Editing a minibinder against a Caenorhabditis MSP domain-containing protein

Our target is an MSP domain-containing protein from Caenorhabditis: MSLTVEPASCTIPANGGSSNLKILNSGTDKLIFKIKSSNNKDYRIQPVFGNVDPSESKEVTVIRLSGLPKEDKIVIHFDTAPVDASDASTAFATVTTAGTFTIPMSAT

We start from this minibinder: QRYYTSFNDLALAAVEIAARKKAEGILTEDEIADFYDFMLERVGNGKEKFKTVEELFEAFMRAKAAQ

Co-folded model of the target and the binder:
């Protein structure tokens, strides 16, 4: 239900860098997530799928390749995890995305 | 040389070594992207453990040469 991401926006060197995002589940249901980028050429993200238990968090690493300064976004799609799901990539294929969280990415 | 304690720590070290290898003329930008993809594939899912970023880079260069 309640998923937040810190920081709410991110600045990263356009010539290359690494940054960390933290997905926090402050709700009472286990969540699954999938992460997409508006710029797959310049960004690499790990993990791209996952789950997060209530009151837990997951770290996400974002790597920027060298490119021109640019505004982009990372979008986290999430939903309540199915009761019998054992793997986030499999579970996400069977559920409807309940929400999104968008993180503006400023490469400077 | 030291063990990284998280993937994020390894990623920070990987960015630093990639910048150095580019400045030395050893890697191009396209090869840096390949290096990051190698790291994500081998380490991101826990398939391999490397003690240092230098070991990771050497493994990348060996795999690249075998292509």
């Amino acid at each position: 239900m309640s998923l937040t991401v810190e920081p709410a926006s991110c600045t990263i060197p356009a010539n290359g860098g690494s940054s960390n995002l933290k997905i926090l589940n402050s709700g009472t249901d286990k969540l699954i997530f999938k992460i997409k980028s508006s710029n797959n050429k310049d960004y690499r993200i790990q993990p791209v799928f996952g789950n997060v238990d209530p009151s837990e968090s997951k770290e996400v690493t974002v790597i920027r390749l060298s490119g021109l300064p640019k505004e982009d976004k990372i979008v986290i799609h999430f939903d309540t995890a199915p009761v019998d799901a054992s793997d986030a990539s499999t579970a996400f294929a069977t559920v409807t995305t309940a929400g999104t969280f968008t993180i503006p990415m400023s490469a400077t | 040389q030291r063990y990284y304690t998280s993937f994020n720590d390894l990623a920070l070290a990987a960015v630093e070594i990639a910048a150095r290898k580019k400045a030395e003329g050893i890697l191009t930008e396209d090869e840096i992207a390949d290096f990051y993809d190698f790291m994500l594939e081998r380490v991101g899912n826990g398939k391999e453990k490397f003690k240092t970023v230098e070991e990771l880079f050497e493994a990348f260069m060996r795999a690249k040469a075998a292509q």

Every structure and binding outcome here is a computational prediction, not a measurement.

1. We begin with A19->K, in the binder's first helix, where alanine has no lasting contact with the target. This variant shows a predicted gain in affinity and becomes the incumbent, our best design so far. The lysine lies against target N15 and G16 and hydrogen-bonds to the G16 backbone, so its reach and its amino group probably explain the gain.

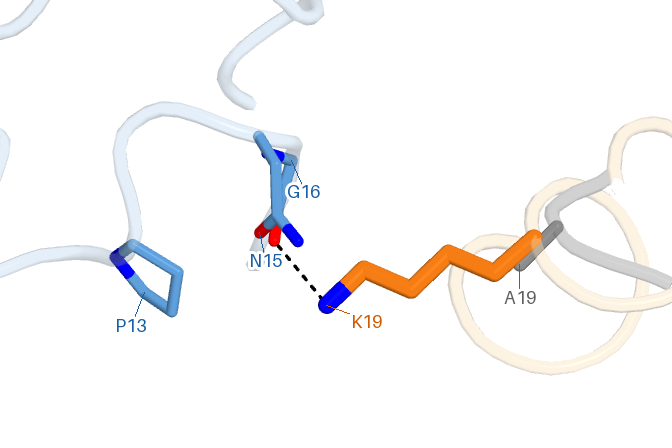
A19->K beside target P13, N15 and G16, with the old side chain gray, the new one orange and target residues blue. In every panel, a dashed line is a polar contact in that particular model; the text counts only contacts that most of the models share.

2. Next is V15->N + I32->M. Binder V15, in the first helix, rests on target G17, while I32, in the second, grazes target L65. Predicted binding strength shrinks sharply, and we keep the incumbent. The variant has no reliable placement on the target. Burying a polar amide in place of valine may be costly, but we cannot separate the edits.

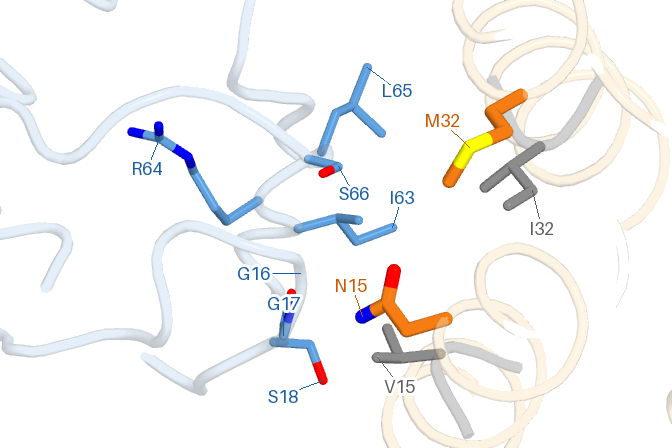
V15->N + I32->M, with target G16 to S18 and I63 to S66.

3. K19->E changes the lysine that meets target N15 and G16. Once it is introduced, the design is expected to bind far more weakly, so lysine stays. No dependable complex emerges. A glutamate side chain cannot donate a hydrogen bond, and its negative charge may sit poorly near the loop's backbone oxygens.

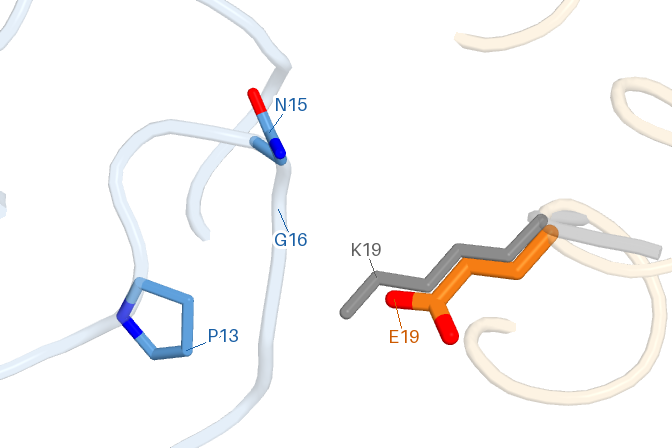
K19->E near target P13, N15 and G16.

4. Y36->L replaces a second-helix tyrosine that covers target I63 and L65. The edit has a roughly neutral influence on modelled binding, and the incumbent stands. Leucine retains L65 but gives up I63, and binder A33 loses its hold on L65. Apparently a smaller hydrophobic side chain can serve here.

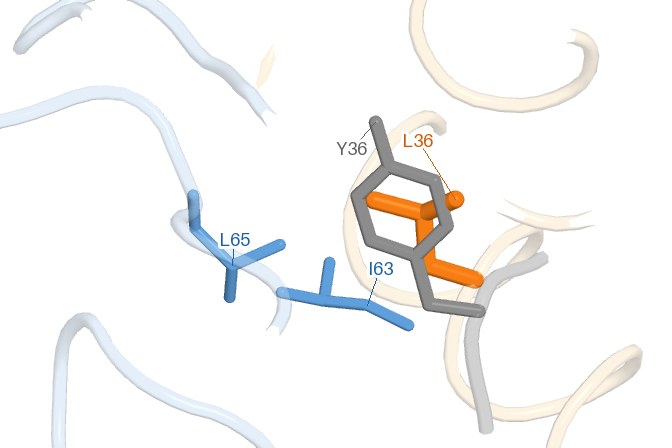
Y36->L with target I63 and L65.

5. Now consider F7->L + L40->R. In the first helix, F7 sits against target Q46 and T61; in the second, L40 meets target R44 and Q46. After these edits, we expect a large loss in affinity relative to the incumbent, and neither is kept. The binding geometry is uncertain. Arginine beside target R44 could cause repulsion, though removing the aromatic ring may also matter.

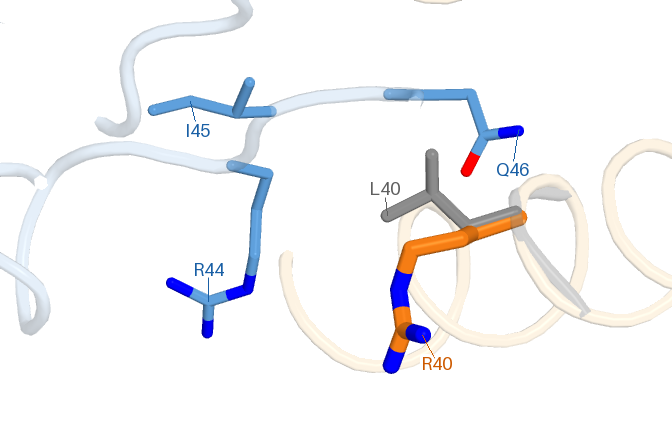
L40->R near target R44, I45 and Q46, with the variant overlaid on the earlier design's pose.

6. F7->M + E29->F again changes the ring against target Q46 and T61, along with a second-helix glutamate that brushes target S66. The computed result is much weaker binding, so the incumbent remains. There is no trustworthy pose to inspect. Methionine may replace the flat ring poorly, or phenylalanine may be unsuited to this polar edge.

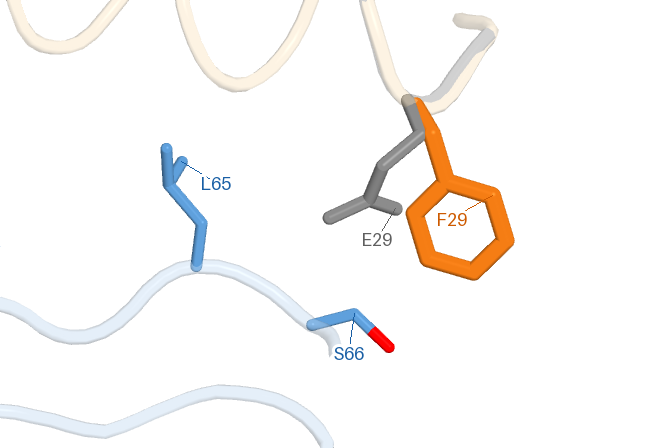
E29->F near target L65 and S66, with the variant overlaid on the earlier design's pose.

7. K22->L + E29->F replaces a charged residue in each helix, both only just reaching target S66. This variant shows a large predicted loss in affinity and is set aside. Its placement is again unresolved. Sharing E29->F with the previous variant makes that edit a suspect, but neither variant tests it alone.

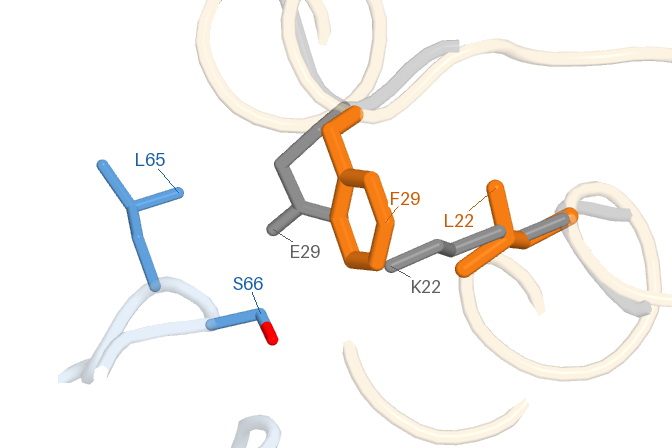
K22->L + E29->F near target L65 and S66, with the variant overlaid on the earlier design's pose.

8. I32->E + L40->I edits the second helix, where I32 skims target L65 and L40 lies across target R44 and Q46. Predicted binding strength grows, and both edits join K19 in the new incumbent. E32 lightly touches target L65 and S66, while I40 keeps Q46 and releases R44. Elsewhere, binder V15 gains target G16, and binder A33 loosens from L65. Glutamate may suit the exposed rim, or branched isoleucine may seat the helix better; we cannot credit either alone.

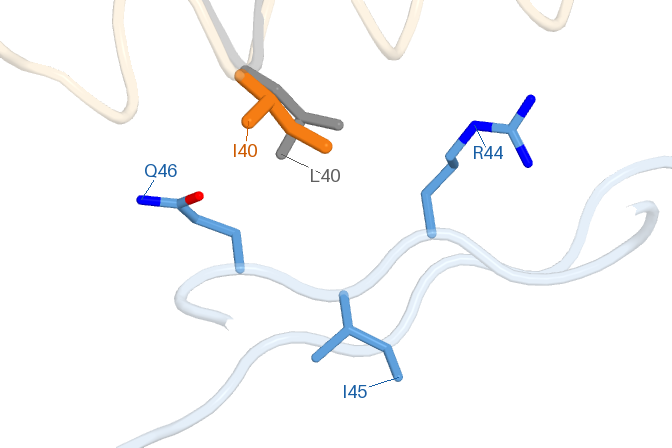
L40->I with target R44, I45 and Q46.

9. E29->K reverses a charge at the fringe of target S66. Once it is introduced, the design is predicted to bind about as tightly as before, and we retain E29. Lysine makes the same glancing contact, while binder K22 and E32 gain hydrogen bonds to S66. Such exposed bonds may add little because water competes for them.

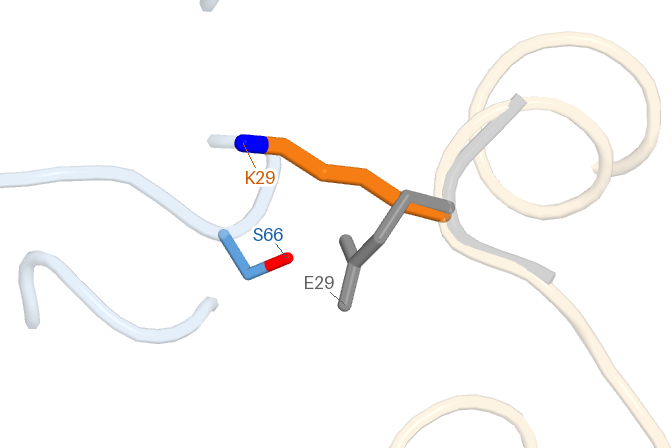
E29->K beside target S66.

10. I40->N changes the isoleucine resting on target Q46. The edit strongly disfavors modelled binding, so isoleucine stays. No convincing bound arrangement appears. Asparagine is fairly close in size but polar, which suggests that this position needs nonpolar surface, whether for meeting the target or for supporting the binder's fold.

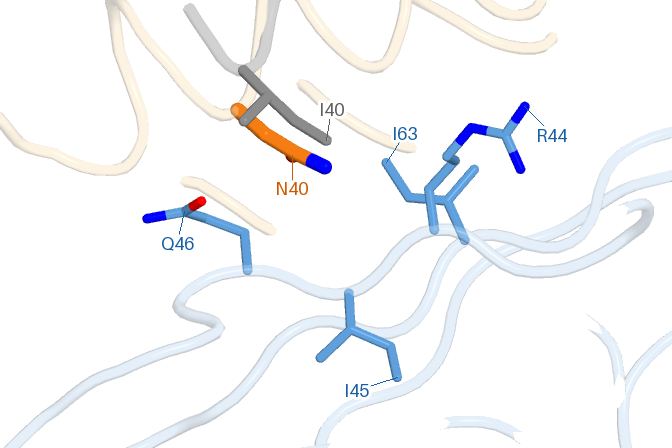
I40->N with target R44, I45, Q46 and I63.

11. Take E32->Y + Y36->F. Binder E32 grazes target L65 and S66, and Y36 covers target I63 and L65. After these edits, we expect lower affinity than the incumbent's, and we keep neither. Y32 settles onto L65 and S66, F36 preserves the tyrosine's partners, and binder N8 and I40 pick up target T61 and R44, respectively. However, binder K19 loses both its packing and its hydrogen bond with target G16, which may outweigh the additions.

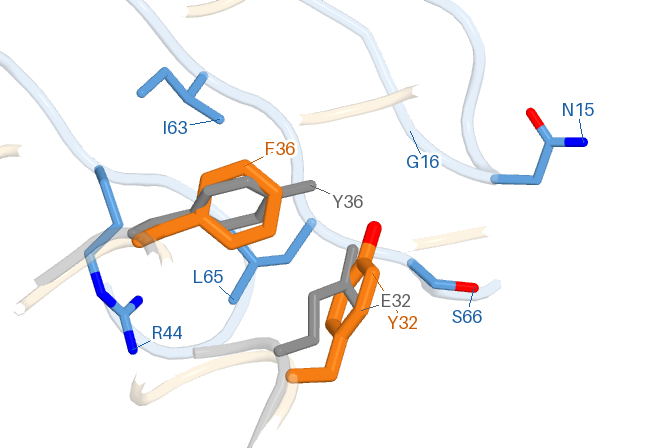
E32->Y + Y36->F with target N15, G16, R44, I63, L65 and S66.

12. V15->E + K22->N takes us back to the first helix, where V15 nestles against target G16 and G17, and K22 brushes target S66. Computed binding is far weaker, and the incumbent holds. Without a credible pose, we can only infer that a carboxylate fits badly against these glycines; the edit at 22 may contribute too.

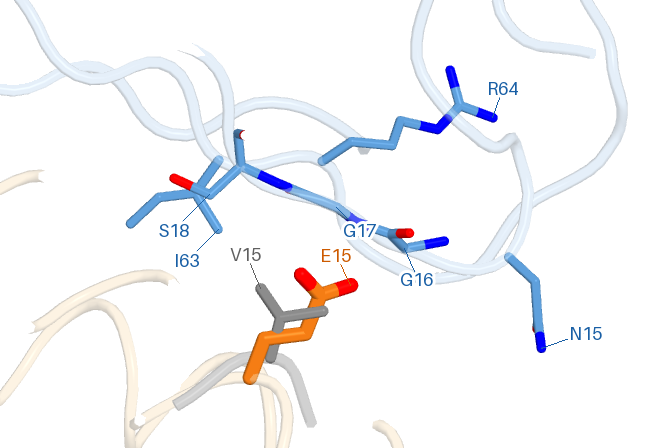
V15->E with target N15 to S18, I63 and R64.

13. V15->A + I40->W shortens the side chain on target G16 and G17 and enlarges the one on target Q46. The variant shows a steep predicted loss in affinity and is dropped. Where it would sit is unclear. Alanine could leave a gap, tryptophan could crowd the target strand, or both.

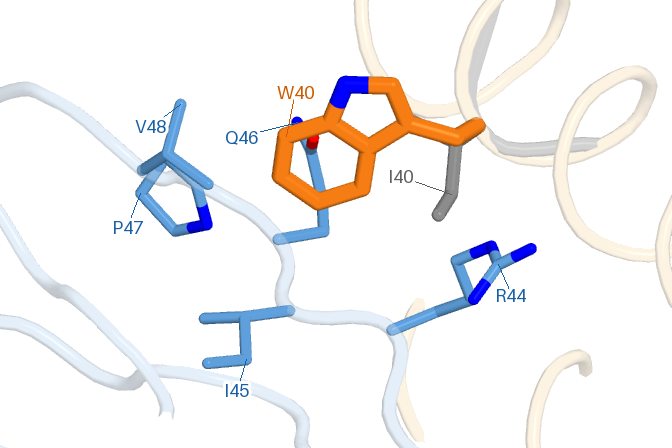
I40->W near target R44 to V48, with the variant overlaid on the earlier design's pose.

14. E32->H + Y36->M revisits the glutamate skimming target L65 and S66 and the tyrosine over target I63 and L65. Predicted binding strength shrinks greatly, leaving the incumbent in place. H32 brushes only S66, and M36 keeps I63 and L65. Binder K19 and K22 gain hydrogen bonds to target N15 and S66, respectively, and binder I40 reaches target R44. These contacts do not explain the loss.

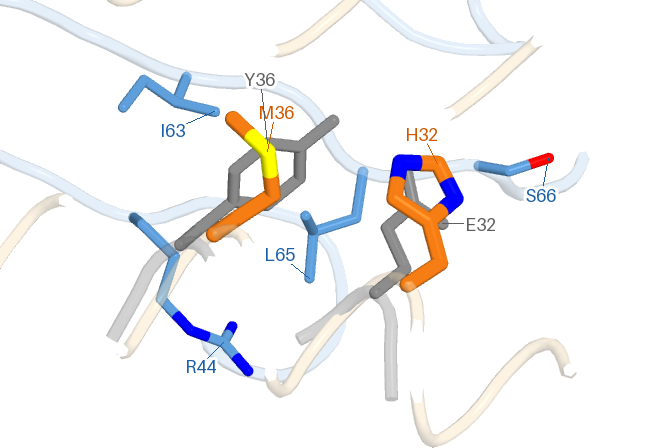
E32->H + Y36->M with target R44, I63, L65 and S66.

15. F7->L now comes alone, replacing the ring against target Q46 and T61. Once it is introduced, the design is predicted to be a weaker binder, so F7 stays. Leucine meets the same residues, but probably covers them less fully. The loss is milder than in variant 5, hinting that L40->R added harm there, although the incumbent has since changed.

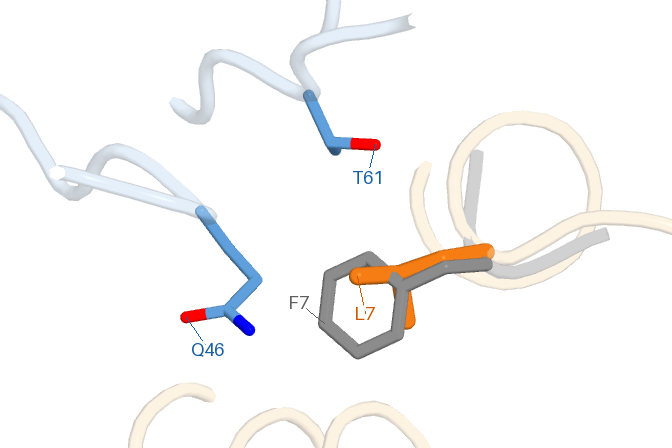
F7->L with target Q46 and T61.

16. V15->I + I40->M exchanges hydrophobic side chains at the target's G16 and G17 and at its Q46. Together, the edits strongly disfavor modelled binding, and neither is carried forward. I15 shifts to target G17 and S18, M40 spreads over target R44, I45 and Q46, and binder N8 gains a backbone hydrogen bond with target T61. Meanwhile, binder K19 loses its hold on target N15 and G16. Extra bulk at binder position 15 may displace it, though methionine could also be responsible.

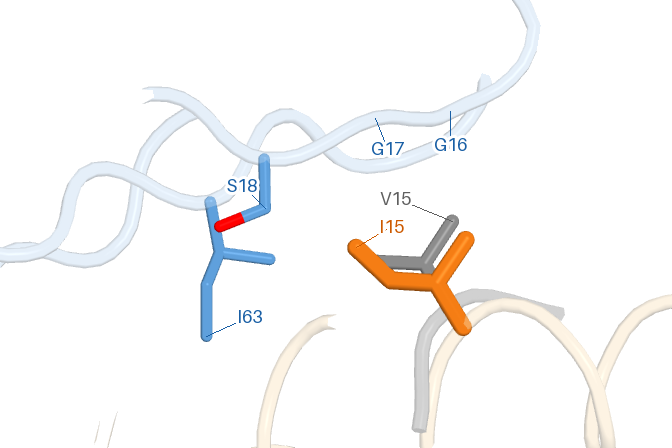
V15->I with target G16, G17, S18 and I63.

17. A33->E + G44->M changes two small second-helix residues. Binder A33 lightly touches target R44 and L65, and binder G44 makes a backbone hydrogen bond to target Q46. After these edits, we expect affinity far below the incumbent's, and we discard both. No bound geometry can be assigned with confidence. Methionine may obstruct the close approach that glycine allows, but the glutamate's share is unknown.

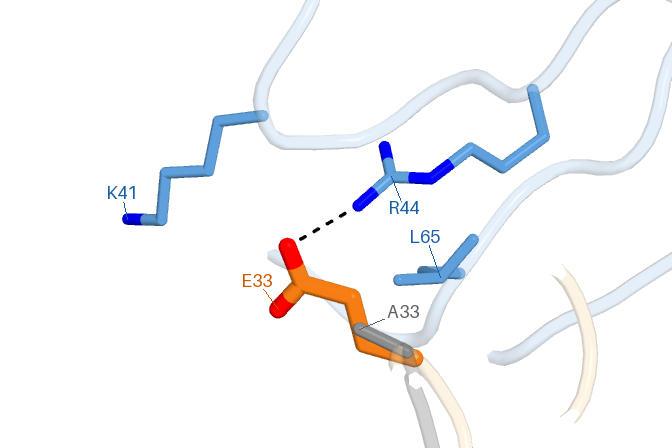
A33->E with target K41, R44 and L65.

Our best design overall is variant 8, carrying A19->K + I32->E + L40->I. It has a confidently modelled interface and is predicted to bind far better than the starting design.

Here is its sequence: QRYYTSFNDLALAAVEIAKRKKAEGILTEDEEADFYDFMIERVGNGKEKFKTVEELFEAFMRAKAAQ

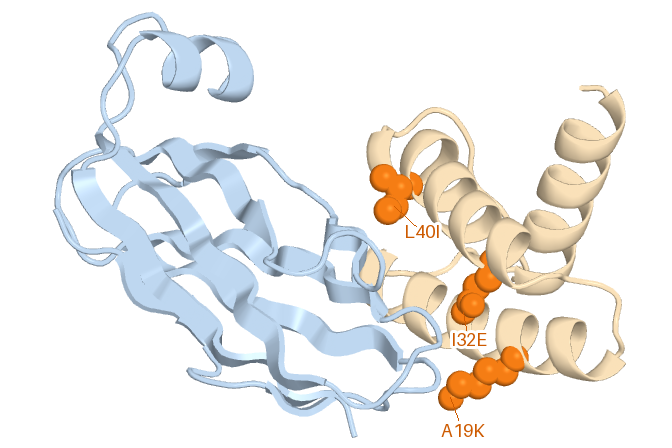
The whole final complex, with the target pale blue, the binder pale orange and side chains that differ from the start as orange spheres.

So what does this target want? Along the binder's first helix, the predictions most clearly favor lysine at 19, hydrogen-bonding to the backbone of target G16, and phenylalanine over leucine at 7, against target Q46 and T61. They also appear to favor compact valine at 15, against the target's glycines, though its replacements always come with another edit. Binder N8, A11 and L12 meet target S18, N20 and I63, but remain untested.

Along the second helix, the predictions favor a medium-sized, branched hydrophobic residue at 40, best as isoleucine paired with glutamate at 32. Position 36 accepts tyrosine or leucine over target L65, and 29 accepts either charge. The best design also retains the salt bridge from binder D37 to target R44 and the backbone hydrogen bond from binder G44 to target Q46.

The predictions argue against glutamate at binder position 19, asparagine at 40 and, less certainly, very bulky or positive residues at 40 or phenylalanine at 29. They also favor keeping the lysine's hold on the target loop over collecting extra contacts elsewhere.